Designing a nanobody against Mfer_0793

How do you grip a surface where oily side chains lie right beside charged ones? Covering the first is usually favorable, but covering the second costs them their water, and the binder has to offer something in return. That is the problem posed by this site on the UPF0251 protein Mfer_0793. Every structure and outcome you will meet is a computer prediction, with nothing measured at the bench.

Here is the target: MPRPRRFRRVIEKPRVKSFGPCPPWATEEVVKMEIEELEAIRLKDYLGMKQEEAAKVMNVSQPTFHRILTSARSKIAEAIIEGKMIVVSGGKYIIEEKKYVCKKCKSEWPEEIKICPVCGCKGILHRGGGRFGRK

Here is the starting nanobody: QVQLQESGGGLVQPGGSLRLSCAASGSIIPRDPVGWYRQAPGKQREPVAISRYGEPPEYAEPVKGRFTISRDNAQNKVYLQMNSLKPEDTAVYYCWLRNLAYRRDSWGQGTQVTVSS

Computed backbone of the complex, before any changes:
Amino acid sequence: MPRPRRFRRVIEKPRVKSFGPCPPWATEEVVKMEIEELEAIRLKDYLGMKQEEAAKVMNVSQPTFHRILTSARSKIAEAIIEGKMIVVSGGKYIIEEKKYVCKKCKSEWPEEIKICPVCGCKGILHRGGGRFGRK
Amino acid sequence: QVQLQESGGGLVQPGGSLRLSCAASGSIIPRDPVGWYRQAPGKQREPVAISRYGEPPEYAEPVKGRFTISRDNAQNKVYLQMNSLKPEDTAVYYCWLRNLAYRRDSWGQGTQVTVSS
Repeated sequence: MPRPRRFRRVIEKPRVKSFGPCPPWATEEVVKMEIEELEAIRLKDYLGMKQEEAAKVMNVSQPTFHRILTSARSKIAEAIIEGKMIVVSGGKYIIEEKKYVCKKCKSEWPEEIKICPVCGCKGILHRGGGRFGRK
Repeated sequence: QVQLQESGGGLVQPGGSLRLSCAASGSIIPRDPVGWYRQAPGKQREPVAISRYGEPPEYAEPVKGRFTISRDNAQNKVYLQMNSLKPEDTAVYYCWLRNLAYRRDSWGQGTQVTVSS
């Protein structure tokens, strides 16, 4: 049996799936970005992380991270220069599950919290149990 | 991930000053929010000063004009300059950092500040 391949980890899903010229029907040309490609942009270019540290967040080797990032940057440049729509979809990745939600500000957390770190609210909801689905 | 360690607490007379320091075990990413919280005996932990990327620092009303937060990303440190201290400022002070890469918070162990005659 072949060894299972490690999945690339994505911490934050894209807030929107497409970016492009307005109106969006002004072009039929699309550059397809994978979700882990957008994640690499978020960690390195938006957050300013060192490449080694960003690779650890994504659970990939540094050379793999560099290749993903280089591809992502090229796709963004193509879309901007040639006036194409970017559509974010696909890829092979794992998303860290967010099990807890602040009732007030709706921030989401993978680990149990008693007090929301963003707004100080004590109203923390647990997904898949208790208040959400219980009588 | 990032470990935080506070220092600079102690006993001080009313009207005095203290400078708290928080050392981070790793790089502080410029976009990561950092701050100071405090917890007085029998009370809930409350925010004191928060530094957010691209915004002026935010302070709790009781400390405005008296406390100043600063950060030194090159040295991986966060500071709280506390002037004109009052007995009401007596609390354990905690360094806080929001790691945006993992969407997780880090807290220090706390340092005691006591303001009394």

Numbering runs sequentially along each chain, with no antibody scheme. Mutations are always in the binder, and each variant is compared with the parent sequence, the best design up to that point.

The model suggests that p.Tyr102Val/p.Arg104Lys lowers affinity for the target. In the parent's CDR3, Tyr102 rests against target Val57, and Arg104 forms salt bridges with target Glu96 and Glu111. Valine has less reach, and lysine keeps the charge but has fewer ways to hydrogen-bond. The variant cannot be placed reliably, so either could be responsible.

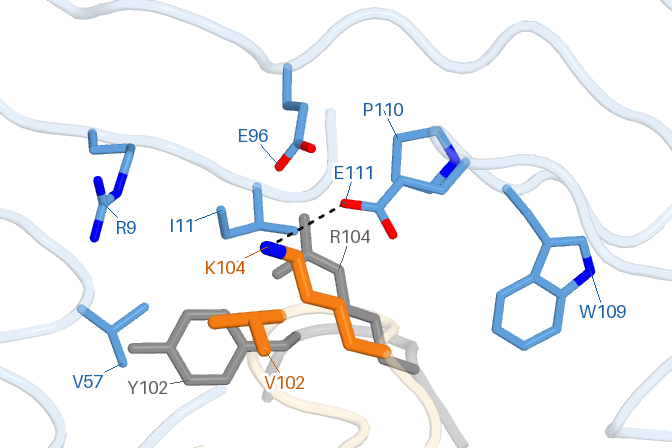
Here is p.Tyr102Val/p.Arg104Lys with target Val57, Glu96 and Glu111, old side chains in gray, new ones in orange and target residues in blue. In every panel, a dashed line is a polar contact in that particular model; the text follows the consensus of the predictions, so the two can differ.

If p.Ile29Thr/p.Pro57Ile were made, binding would probably improve. In CDR1, Ile29 touches target Leu47 and Met49, while the smaller threonine keeps Leu47. Binder position 57, in CDR2, makes no lasting contact either way. Nearby, Ser27 gains a hydrogen bond to target Glu53, so the benefit may be indirect. Both mutations join the parent sequence.

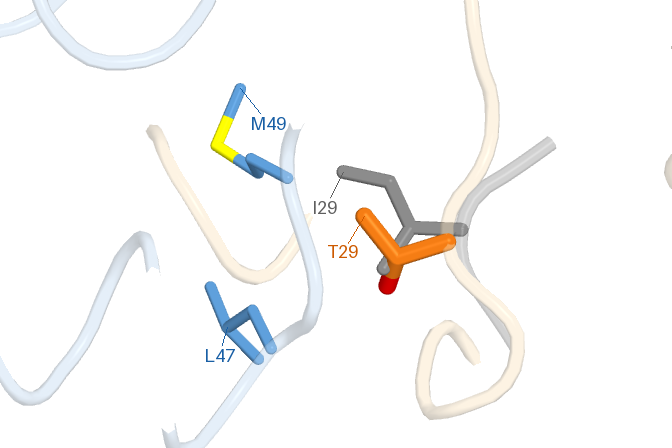
This is p.Ile29Thr beside target Leu47 and Met49.

The p.Arg31Pro/p.Arg104Glu variant is predicted to be a far worse binder than its parent. Arg31 in CDR1 hydrogen-bonds to both the backbone and side chain of target Tyr46, which proline cannot do. Glutamate at 104 reverses the charge that pairs with target Glu96. Both are plausible penalties, but no dependable complex emerges.

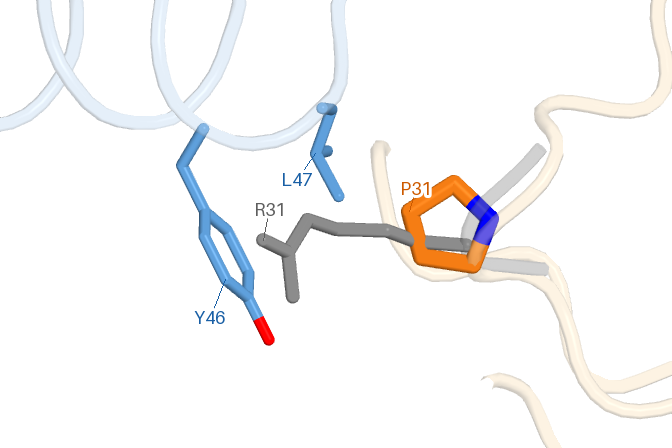
This is p.Arg31Pro with target Tyr46 and Leu47.

So here's the deal with p.Ser27Tyr/p.Ala101Tyr: we expect much weaker binding. The parent's Ser27 bonds to target Glu53, while Ala101 sits against target Met49, its backbone bonded to target Arg42. Large rings may crowd these places, though the variant's placement is too uncertain to confirm that.

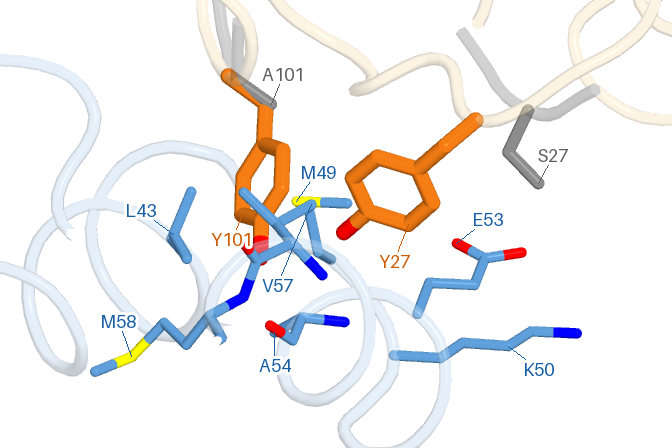
We see p.Ser27Tyr/p.Ala101Tyr overlaid on the parent's pose, near target Met49 and Glu53.

The model suggests that p.Arg98Tyr/p.Leu100Met/p.Arg103Tyr raises affinity. Arg98 has no stable partner, whereas Tyr98 meets target Ile113 and Pro117. Met100 keeps leucine's contacts with target Arg42 and Leu47 and adds Val118. Arg103 pairs with target Glu12 but lies near the positive Arg42; Tyr103 hydrogen-bonds to both and touches target Lys98 and Trp109. A neutral ring with a hydroxyl plausibly suits such mixed surroundings. The binder also shifts, bringing its Pro33 and Arg52 against the target loop from Pro117 to Gly120. All three mutations go forward, sharing the credit.

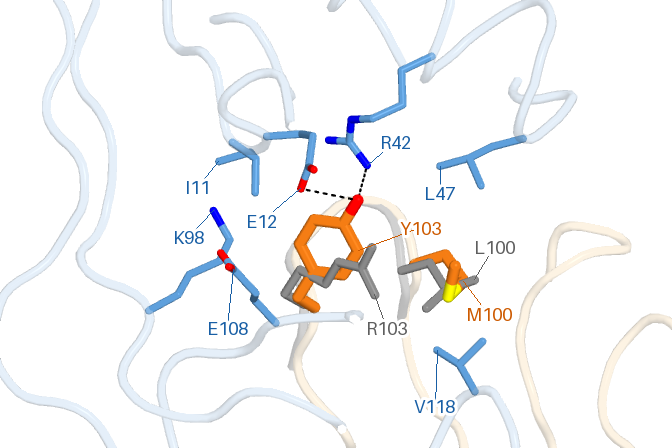
Here are p.Leu100Met/p.Arg103Tyr and target Glu12, Arg42, Leu47 and Val118, with the old binder overlaid on the new pose.

If p.Arg52Asn/p.Ala101Ser/p.Tyr103Asn were made, binding would probably be badly compromised. Arg52 in CDR2 lies along target Val118, Cys119 and Gly120, and Tyr103 covers a broad patch. Asparagine may be too short for either job, and serine puts a hydroxyl where alanine meets target Met49. No convincing arrangement is found to test these ideas.

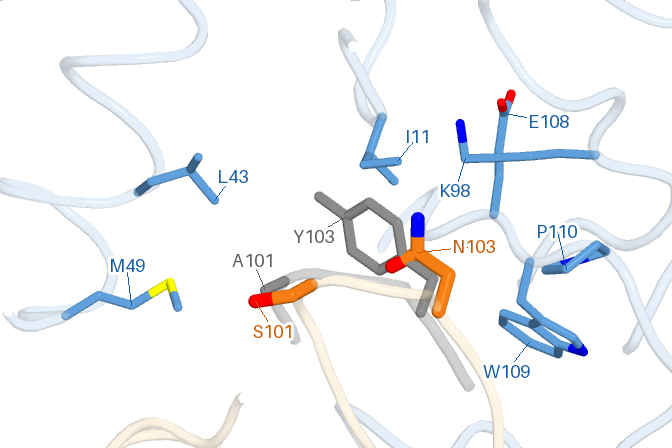
We see p.Ala101Ser/p.Tyr103Asn overlaid on the parent's pose, near target Met49, Lys98 and Trp109.

The p.Thr29Asp/p.Asp105Glu variant comes out as a worse binder in the prediction. In this parent Thr29 touches both Leu47 and Met49 of the target. Aspartate holds neither, as you might expect of a charge beside oily groups, and Ser27 and Arg31 lose their hydrogen bonds to target Glu53 and Tyr46. The longer Glu105 makes firmer contact with target Ile113, apparently without making up the difference.

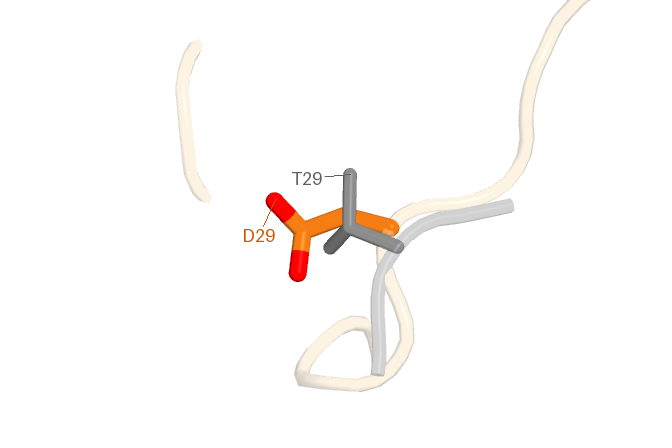
This is p.Thr29Asp, with the old binder overlaid on the new pose and no target residue close enough to draw.

So what about p.Gly26Arg/p.Asn99Asp? It is expected to bind better. Arg26 only grazes target Met49 and Glu53, where glycine has no regular contact, and position 99 stays disengaged. Around them, Ser27 gains a hydrogen bond to target Lys50, Tyr98 trades target Ile113 for Trp109, and Tyr103 lets go of target Ile11 and its bond to Arg42. A positive charge near Glu53 may help, but the contacts give no clear explanation. Both mutations are kept.

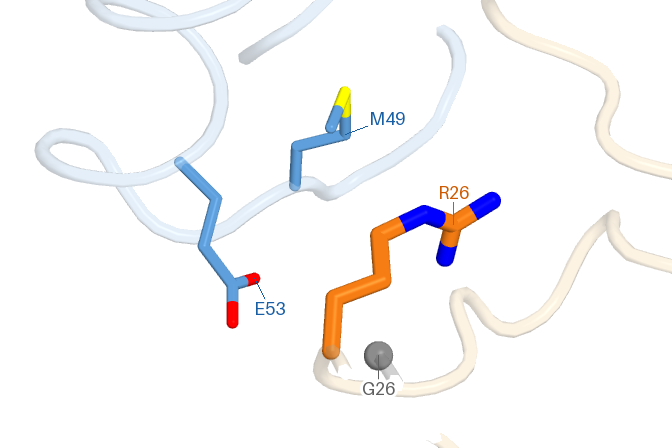
This is p.Gly26Arg beside target Met49 and Glu53.

The model suggests that p.Tyr98Leu/p.Tyr102His sharply lowers affinity. In the parent, Tyr98 lies against target Trp109 and Pro117, and Tyr102 against target Ile11 and Val57. Leucine lacks the flat face, and histidine is smaller and more polar. Lost nonpolar coverage is a reasonable guess, given no trustworthy structure.

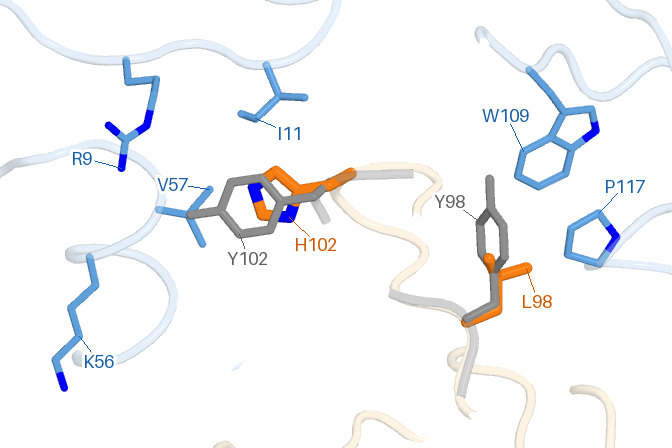
We see p.Tyr98Leu/p.Tyr102His overlaid on the parent's pose, near target Ile11, Val57, Trp109 and Pro117.

With p.Arg26Asp/p.Tyr53Phe, binding would probably suffer. Aspartate replaces arginine's light touch with a negative charge near target Glu53, and neighboring Ser27 loses target Lys50. Repulsion is a likely contributor, although binder position 53 also gives up a faint contact with target Val118 along with its hydroxyl.

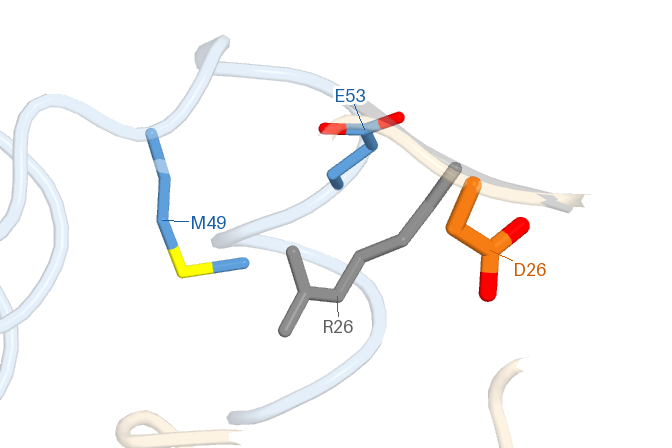
This is p.Arg26Asp beside target Met49 and Glu53.

The p.Thr29Gln/p.Pro30Arg/p.Met100Ala variant is modelled as a far worse binder. Gln29 leaves target Leu47 and Met49 for Gly48, Arg30 loses proline's slight contact there, and Arg31 no longer bonds to the backbone of target Tyr46. Ala100 keeps the backbone bond to target Arg42 but falls short of Trp109, which methionine reaches. Both loops seem to pay a price, despite some new contacts elsewhere.

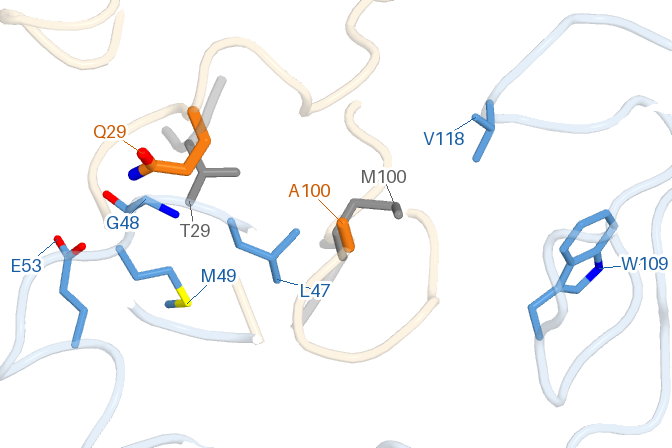
Here is p.Thr29Gln/p.Met100Ala with target Leu47, Gly48, Met49 and Trp109.

Here's the deal with p.Arg26Tyr/p.Ala101Leu/p.Tyr102Leu: predicted binding is much weaker. Tyr26, like arginine, just brushes target Glu53. Leu101 extends from target Met49 to Ile11 and Val57, the residues Tyr102 covers in the parent, while Leu102 disengages. Both 100 and 101 lose their backbone bonds to target Arg42, suggesting that the extra side-chain contact comes at the cost of the loop's seating.

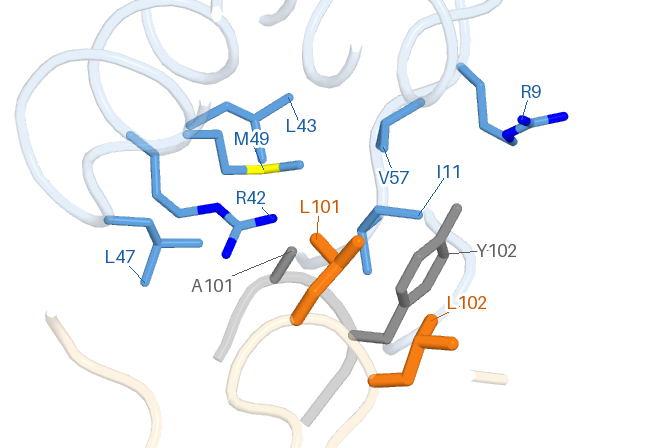
Here is p.Ala101Leu/p.Tyr102Leu with target Ile11, Arg42, Met49 and Val57.

The model suggests that p.Thr29Phe/p.Arg31Pro leaves affinity far lower. Phenylalanine adds bulk where threonine meets target Leu47 and Met49, and proline again removes the groups that bond to target Tyr46. The complex is unresolved, but both proline variants fare badly, which casts suspicion on losing Arg31.

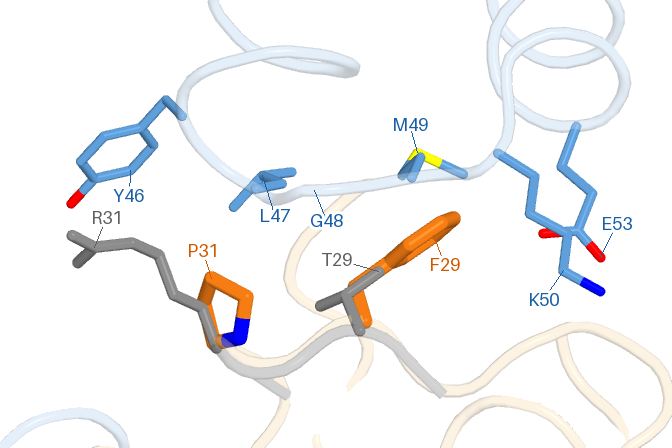
We see p.Thr29Phe/p.Arg31Pro overlaid on the parent's pose, near target Tyr46, Leu47 and Met49.

If p.Tyr98Gln/p.Tyr102Ala/p.Tyr103Met were made, binding would probably fall steeply. Three CDR3 rings go at once, including Tyr103, which now hydrogen-bonds to target Glu12 and Lys98 and touches Ile95, Trp109 and Pro110. Methionine has no hydroxyl to offer. With no credible placement, we cannot divide the loss among them.

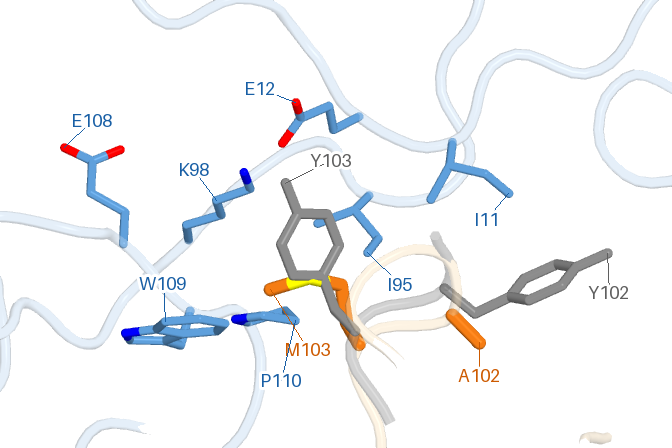
We see p.Tyr102Ala/p.Tyr103Met overlaid on the parent's pose, near target Ile11, Glu12, Lys98 and Trp109.

The p.Thr29Glu/p.Tyr103Trp variant is computed to be a far worse binder than its parent. Glu29 keeps target Leu47 and Met49 but brings negative charge near target Glu53, and Ser27 loses its bonds to that residue and Lys50. Trp103 retains target Glu12 and Trp109, yet exchanges Ile95, Lys98 and Pro110 for Ser107 and Val118. Repulsion and a poorly fitting ring could both matter.

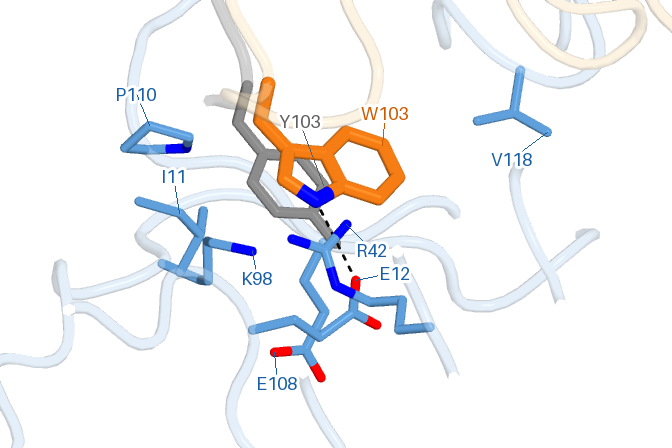
This is p.Tyr103Trp with target Glu12, Lys98, Pro110 and Val118.

The best design overall therefore carries p.Gly26Arg/p.Ile29Thr/p.Pro57Ile/p.Arg98Tyr/p.Asn99Asp/p.Leu100Met/p.Arg103Tyr. It is predicted to bind far better than the start, with moderate confidence in its interface.

Here is its sequence: QVQLQESGGGLVQPGGSLRLSCAASRSITPRDPVGWYRQAPGKQREPVAISRYGEPIEYAEPVKGRFTISRDNAQNKVYLQMNSLKPEDTAVYYCWLYDMAYYRDSWGQGTQVTVSS

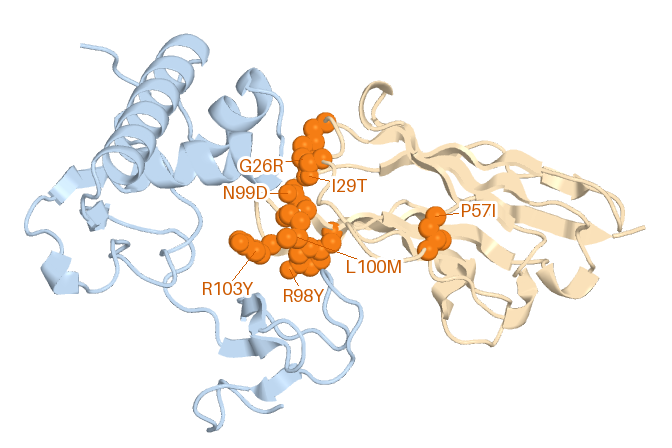
This is the whole final complex, with the target in pale blue, the binder in pale orange and side chains that differ from the start as orange spheres.

So what does this target want? Since mutations always come in groups, these are inferences. In CDR3, the predictions favor tyrosine at 98 against target Trp109 and Pro117, at 102 against Ile11 and Val57, and at 103 bonding to Glu12 and Lys98. They favor a long nonpolar side chain at 100 and alanine at 101, with both backbones bonded to target Arg42. In CDR1, they favor serine at 27 for target Lys50 and Glu53, a compact neutral residue at 29 for Leu47 and Met49, and arginine at 31 for Tyr46. Long Arg52 in CDR2 covers the target loop around Cys119. The predictions argue against acidic residues at 26 or 29 near target Glu53, proline at 31, bulk at 27 or 101, and replacing those three tyrosines.